# Fitting a helical minibinder to a sigma-70 factor

A surface that mixes exposed hydrocarbon with charged side chains poses a chemical problem: a binder must cover the oily parts without stripping water from charges it cannot pair. The target here, RNA polymerase sigma-70 factor from Carboxylicivirga, has such a site, with a helical stretch rich in leucine, methionine and phenylalanine near lysines and arginines. All structures and changes in binding described here come from computation, and none from experiment.

Target sequence: MKANKALVNKLAKGDIRAFDQLFEQYSQRLYAFAFKYLKSEVEAEGLVQEVFIKIWNKRQQLNADKSFHSYLFTIAFNQVKKHFEKRQVIHNMVDVLAPDIADDSTEKGILYRSILHQVIDLLNELPEKKRKIFEMSRFQGLPSKEIAKNIGLAPKTVDNQISEVIHYLKERVDISDIAVVLMIFMMY

Starting binder: LFEFFEGFSAEELFALVEDVFFRRLESAADGDPDSFSELTRNFRRMFILLDLYFMIRGEDEDEEEDD

Predicted starting complex, target first:
């Protein structure tokens, strides 16, 4: 929307009215996006506020020649992603990925679940402690020092455990299967 | 197909996936919650697939880029 370019330039200069106008223009669509994904009015409203707070705090870095819509929804998507990570209180990969594994009969859904189930099955063959360390690192995004603290191990031991799981998976998972499915998602 | 991905760093492919998401978001029907839900799910799945791809490829061992 070409009217946004002028508002974005004003916002970058700290114009509060331009900020309010962009908020009014996008807040309903952003709320609908967040609510559909989060299924909660309180969480969706909070996400809208967090997105616009980030836009205000980074207003001087805005590029009016780039799509504000795309920029706005990148922030929103990342916040939704973090929200799911924050909500996870269960320590296995199935529970972290449950929204993505849920019943989805589309061709993409079937292909995705095939890859995920293959990896989950392999991880379930590992000792529980080793599997949980990997899940905390790869799916919860926790740094090794934090994992070490939580599990009661040295950070180097945590790093060694993670490396062993990655090696185990590299020997058993066919990367071409992942690449094909990823290409299908990107092209279609 | 996988030859395409071998030429990209992790940062480059994540940026490409983000670009795909935004282009599809811009073309999505305005105000359709089911369309946005499907779009979001598919892009979350793409990010997960990409993370798995690089983990298995092992090219992320270059993480000591500025060591």
């Amino acid at each position: 929307m070409k009217a946004n370019k002028a508002l974005v330039n004003k916002l970058a200069k700290g114009d509060i009215r331009a900020f309010d106008q962009l908020f009014e223009q996008y807040s309903q669509r952003l709320y609908a996006f967040a609510f559909k994904y989060l299924k909660s009015e309180v969480e969706a409203e909070g996400l809208v506020q967090e997105v616009f707070i980030k836009i205000w705090n980074k207003r001087q870095q805005l590029n009016a020649d780039k799509s504000f819509h795309s920029y706005l929804f990148t922030i929103a998507f990342n916040q939704v992603k973090k929200h799911f990570e924050k909500r996870q209180v269960i320590h296995n990969m199935v529970d972290v990925l449950a929204p993505d594994i849920a019943d989805d009969s589309t061709e993409k859904g079937i292909l995705y679940r095939s890859i995920l189930h293959q990896v989950i099955d392999l991880l379930n063959e590992l000792p529980e402690k080793k599997r949980k360390i990997f899940e905390m690192s790869r799916f919860q995004g926790l740094p090794s020092k934090e994992i070490a603290k939580n599990i009661g191990l040295a950070p180097k031991t945590v790093d060694n455990q993670i490396s062993e799981v990655i090696h185990y998976l590299k020997e058993r998972v066919d990367i071409s299967d992942i690449a094909v499915v990823l290409m299908i998602f990107m092209m279609y | 197909l996988f030859e395409f991905f071998e030429g990209f760093s992790a940062e480059e492919l994540f940026a490409l996936v983000e670009d795909v998401f935004f282009r599809r978001l811009e073309s999505a029907a305005d105000g359709d919650p089911d369309s946005f839900s499907e779009l979001t799910r598919n892009f979350r799945r793409m990010f997960i697939l990409l993370d798995l791809y690089f983990m298995i490829r092992g090219e992320d061992e270059d993480e000591e880029e500025d060591d």

This 67-residue minibinder is the first lead. Each variant is made from the current lead and compared with it, and mutations always refer to binder residues.

## F4W/N42K

F4, in the binder's first helix, rests on target M183, while N42, in the third, meets target F185. Predicted affinity decreases sharply. The variant has no reliably modelled placement, so its contacts are unknown. Either the larger ring or a charge beside a hydrophobic surface could be responsible.

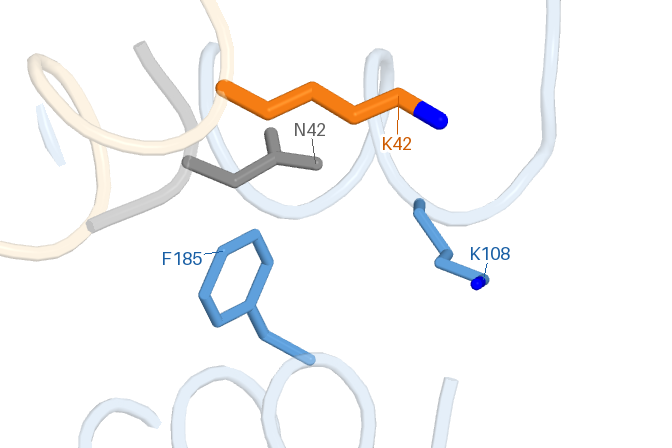
N42K near target K108 and F185, with the old side chain gray, the new one orange and target residues blue. Here and below, any dashes link polar atoms that lie close in one sampled model; a bond that most other predictions lack is treated as absent in the text.

## D34E/I56L

Loop residue D34 has no lasting target contact, whereas I56, in helix 3, nestles against target L169, K170, V173 and I175. The pair is predicted to be harmless but no improvement, and is not kept. E34 stays free and L56 retains the same partners, suggesting that this patch accepts either aliphatic isomer.

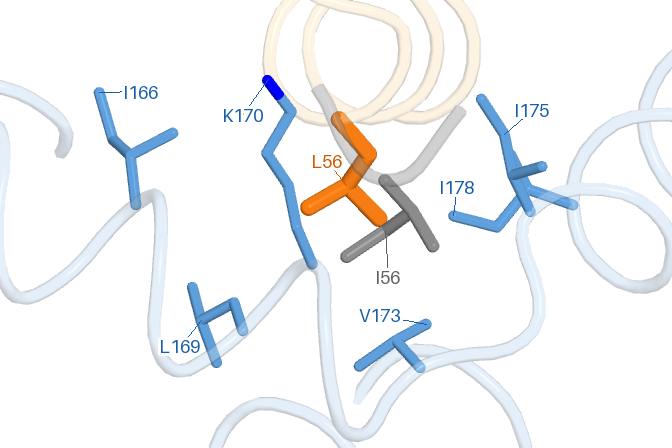
I56L with target I166, L169, K170, V173, I175 and I178.

## E38R/F47Q

In helix 3, E38 has no regular partner and F47 lies against target F77. This variant outperforms the current lead in silico and replaces it. The binder repositions: R38 reaches target S105, Q47 is disengaged, and binder F21 and F22 lose contacts around target S70, T74 and F77. The new placement may fit better overall, but neither mutation can be credited alone.

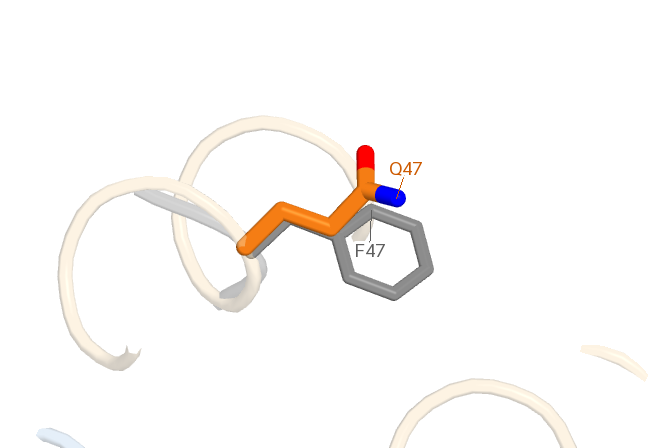
F47Q, with the old binder overlaid on the new pose and no target residue near enough to draw.

## G7S/L16P

G7, in helix 1, grazes target H69, and L16, in helix 2, leans on target M186. The result is a much poorer predicted binder. S7 makes no stable contact and P16 only brushes M186. Proline lacks the backbone NH that a helix uses for hydrogen bonding, so it may disturb the fold as well as remove hydrophobic cover.

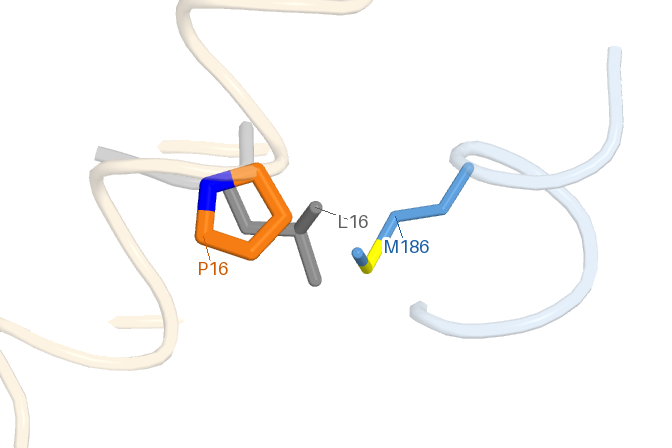
L16P beside target M186, with the old binder overlaid on the new pose.

## R24E/R45F

R24, in helix 2, hydrogen-bonds to the backbone of target F185 and M186, despite the nearby positive charge of target K108. R45, in helix 3, lies along target Y112 and F185, near target R113. The predicted effect is strongly negative. E24 loses the backbone bonds, and F45 meets target Y112, I115 and L116 but leaves F185. Relieving charge repulsion apparently cannot repay those losses.

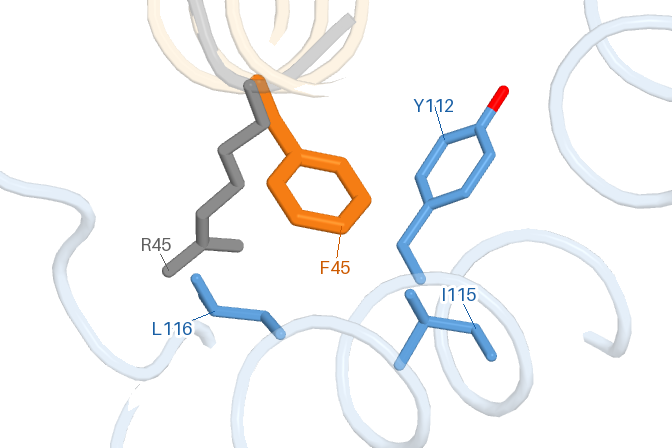
R45F with target Y112, I115 and L116, the old binder superimposed on the new pose.

## L49V/I56H

L49, midway along helix 3, fits among target Y112, I115, V181, L182 and F185. I56 covers the target patch from L169 to I175. The variant underperforms badly in silico and adopts a different placement. V49 no longer reaches Y112, I115 or F185, while H56 hydrogen-bonds to the backbone of target K170 and V173 but leaves L169. Shortening one side chain and making the other polar probably weakens the hydrophobic seam.

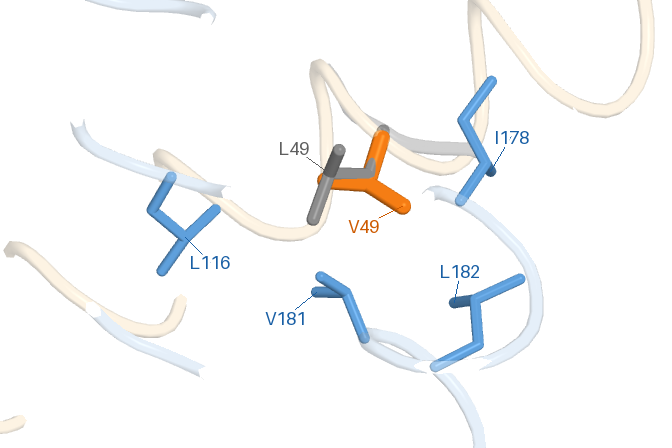
L49V with target L116, I178, V181 and L182, the old binder overlaid on the new pose.

## M46N/M55I

In helix 3, M46 spans target L182, F185 and M186, and M55 reaches target F134, I166 and L169. These mutations are predicted to be very harmful. N46 keeps only L182, and I55 touches target F134 and R138 without reaching I166 or L169. Methionine's long, flexible chain seems to suit both places better than a short amide or a branched side chain.

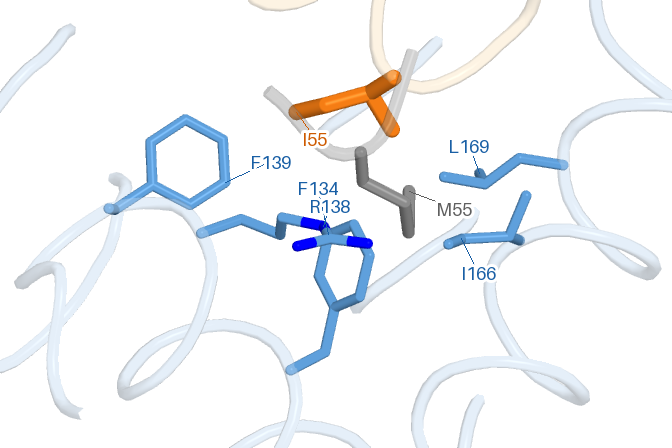
M55I among target F134, R138, F139, I166 and L169.

## F8M/R45E

Loop residue F8 sits against target H69, S70 and F73, and R45 rests on target Y112 and F185. Predicted affinity decreases greatly. The binder moves and M8 loses its hold. E45 hydrogen-bonds to Y112 and touches target V96 and L116, but leaves F185, as F45 did. Arginine's length may be useful here, although both replacements come with a second mutation.

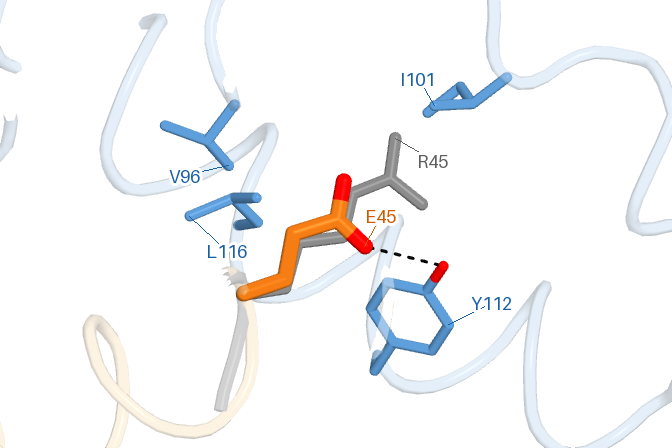
R45E with target V96, I101, Y112 and L116, the old binder laid over the new pose.

## L1P/F22L

The N-terminal L1 touches target Y37, V180 and M183, while F22, in helix 2, has no consistent partner in the current lead. This variant is a better predicted binder and becomes the lead. P1 meets target K36 and L22 stays free. Binder F2, E3 and V20 gain contacts with target A179, R29 and F77, respectively. Better seating of the first two helices is a plausible reason, and a terminal proline interrupts no helix.

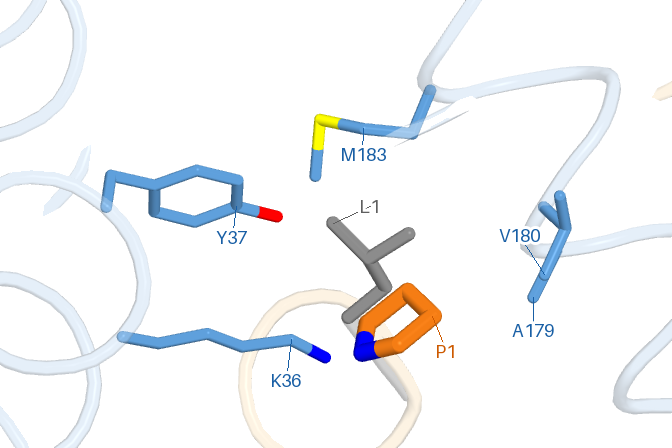
L1P with target K36, Y37, A179, V180 and M183.

## D51M/E64D

D51, in helix 3, has no persistent contact in the current lead, and E64, in helix 4, skims target M1. The predicted effect is negative. M51 finds target F139 and D64 is unengaged. As the binder resettles, its F8 leaves target S70 and its V20 leaves target F77, which may cost more than the added contact provides.

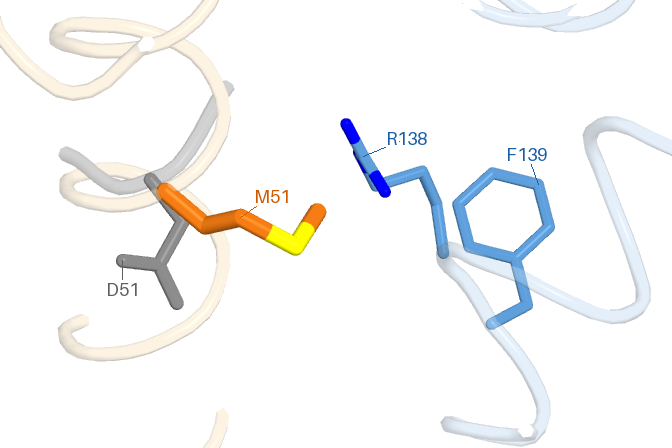
D51M beside target R138 and F139.

## F54L/D62F

Neither F54 in helix 3 nor D62 in helix 4 engages the target consistently. Predicted affinity is essentially unchanged, so the current lead stays. L54 and F62 also remain off the interface, where a change in hydrophobicity presumably has little to act on.

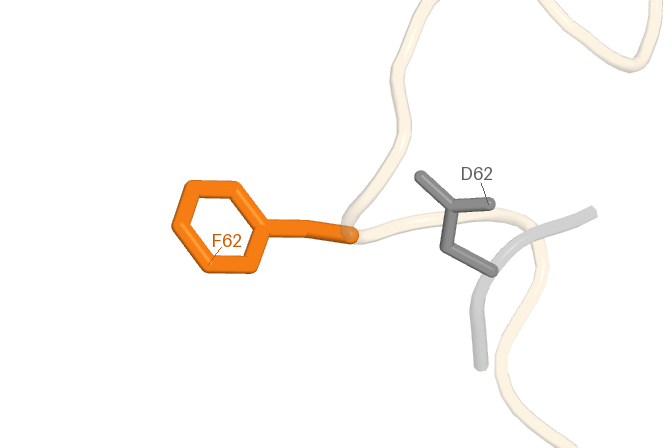
D62F, with the old binder superimposed on the new pose and no target residue within drawing range.

## E12Q/R23Q

In helix 2, E12 hydrogen-bonds to the backbone of target S67 and touches target S70, while R23 grazes target N78. The variant underperforms in silico. Neither glutamine holds a contact, and binder F4 slips off target F33 and F73. Binder R45 gains salt bridges to target D100 and D104, evidently without compensating. A carboxylate may anchor this end of the helix better than a neutral amide.

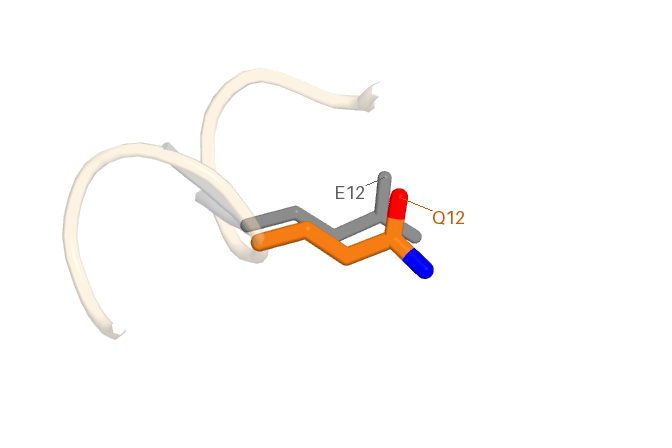
E12Q, with the old binder overlaid on the new pose and no target residue close enough to show.

## P1V/E64L

P1 rests against target K36, and E64 lightly touches target M1. This combination is predicted to be harmful. Both new residues are disengaged, and binder F2 loses target A179. Proline may help position the N-terminus, but both variants that change E64 fall behind, leaving the cause uncertain.

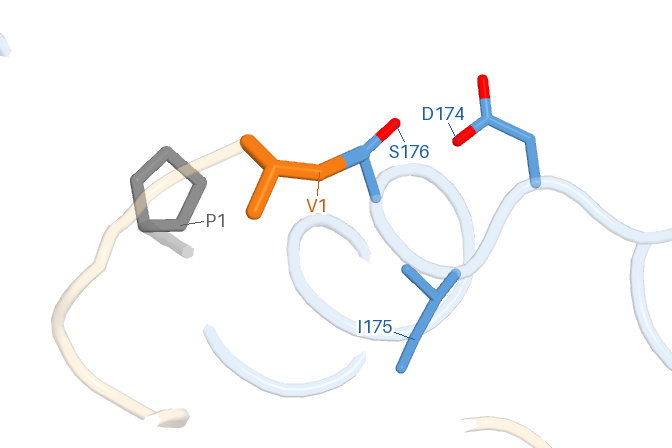
P1V with target D174, I175 and S176, the old binder laid over the new pose.

## E18F/M55I

E18, in helix 2, lacks a stable partner, while M55 contacts target F134, R138, I166 and L169. Predicted affinity decreases. F18 settles against target F33, F73, T74 and F77, but binder F4 loses F33 and F73, so the new ring may merely displace an existing one. I55 again misses I166 and L169, supporting a need for reach at this position.

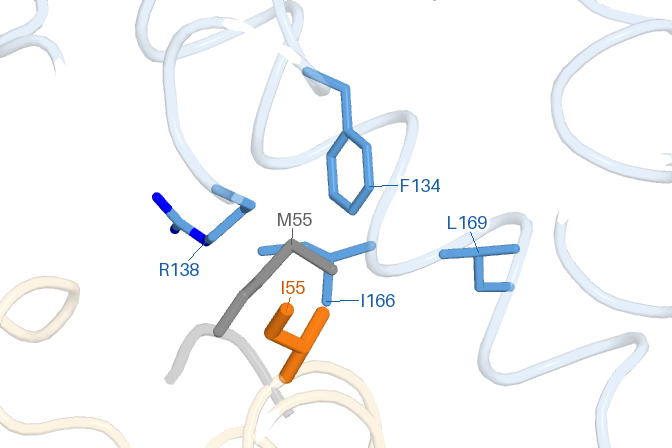
M55I with target F134, R138, I166 and L169.

## F8M/I56L

F8 covers target H69, S70 and F73, and I56 adjoins target L169, K170, V173 and I175. The variant is a poorer predicted binder. L56 keeps its partners and adds target I178, whereas M8 comes away as the binder moves. Since I56L was tolerated earlier, losing the aromatic ring is the likelier cause.

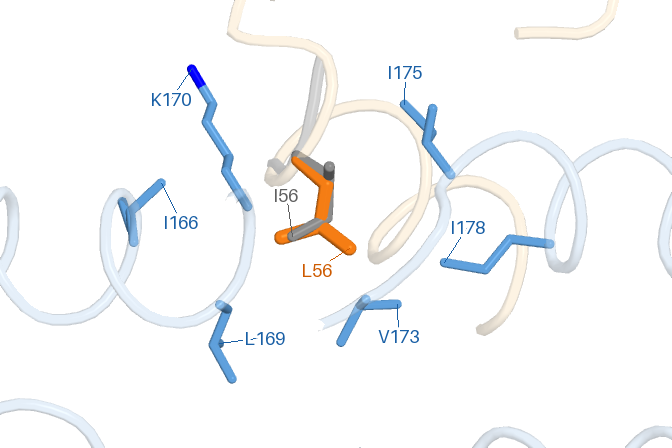
I56L among target I166, L169, K170, V173, I175 and I178, the old binder overlaid on the new pose.

## G7P/F8M

In the current lead, the backbone of G7 hydrogen-bonds to target H69, and F8 lies against H69, S70 and F73 of the target. The predicted effect is negative. Neither replacement stays in contact. Proline restricts the backbone and may spoil that bond, although F8M, which fares poorly in every pairing, could suffice to explain the result.

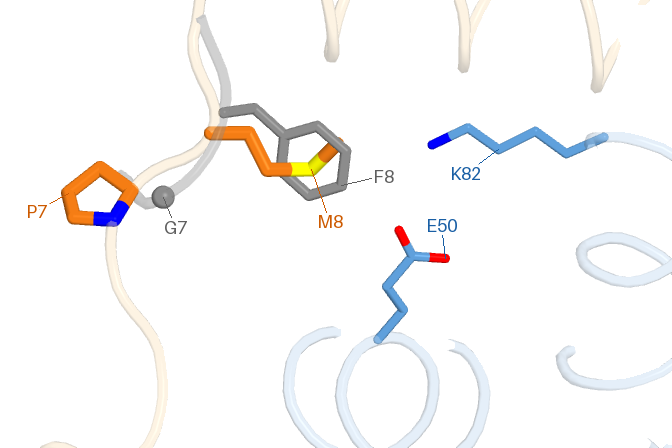
G7P/F8M with target E50 and K82, the old binder superimposed on the new pose.

## E12Y/R57W

E12 holds target S67 and S70, and R57, in helix 3, touches target I175. This variant underperforms by a wide margin in silico. W57 spreads over target K170, V173, D174, I175 and I178, but Y12 is unattached and binder F4 again leaves target F33 and F73. Losing the glutamate anchor probably contributes, though the contacts do not explain the size of the drop.

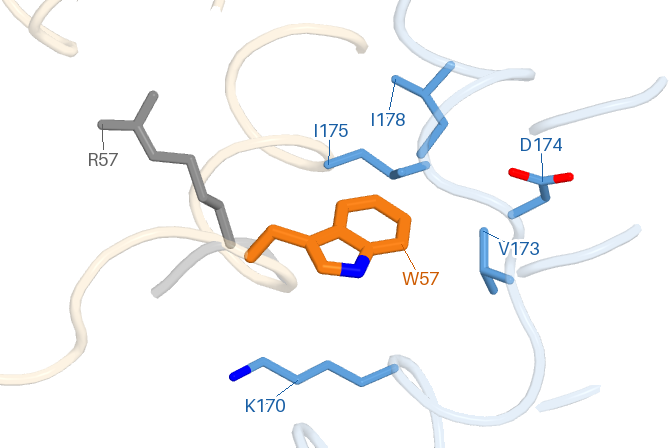
R57W with target K170, V173, D174, I175 and I178, the old binder overlaid on the new pose.

## E12K/R24K

E12 bonds to the backbone of target S67, and R24 to that of target F185 and M186. Predicted affinity decreases. K12 makes no lasting contact. K24, still near target K108, bonds to the backbone of target F185 and Y188 but loses the bond to M186. Every replacement of E12 forfeits its hydrogen bond, which suggests that the carboxylate matters.

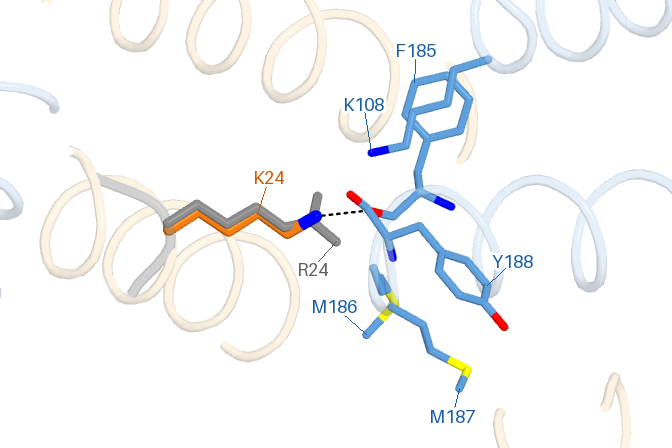
R24K with target K108, F185, M186, M187 and Y188, the old binder laid over the new pose.

## The final design

The best design carries L1P/F22L/E38R/F47Q. It is a far better predicted binder than the start, with a confidently modelled interface.

Final sequence: PFEFFEGFSAEELFALVEDVFLRRLESAADGDPDSFSRLTRNFRRMQILLDLYFMIRGEDEDEEEDD

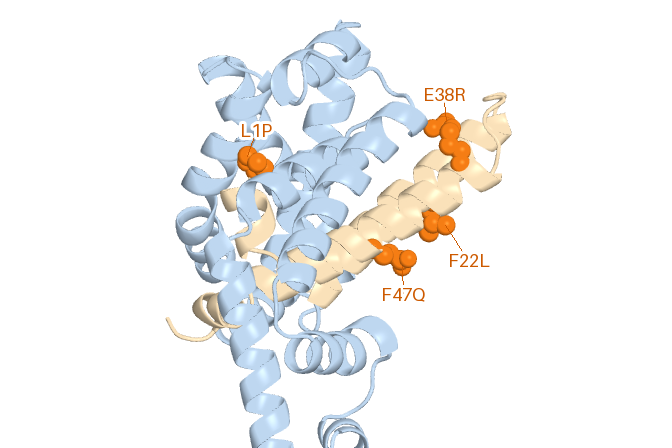
The final complex, with the target pale blue, the binder pale orange and side chains that differ from the start as orange spheres.

## What this target wants

The predictions favor a hydrophobic seam along binder helix 3, though paired mutations make each assignment an inference. Binder M46 and L49 cover the surface around target L182 and F185, with F5, L16 and V20 adjoining at target M186. Position 55 suits a long, flexible methionine that reaches target I166 and L169, while position 56 accepts isoleucine or leucine.

On the target patch formed by F33, H69, F73 and F77, the predictions favor keeping binder F4 and F8, with glycine at position 7. The favored polar residues are binder E12 and R24, which grip the target's backbone, and R45, which stretches across target Y112 and F185.

The predictions argue against shortening the seam's side chains or making them polar, placing proline within a helix, and reversing an arginine's charge merely because a like charge is near. Added rings and salt bridges bring no predicted gain in variants that loosen the existing anchors.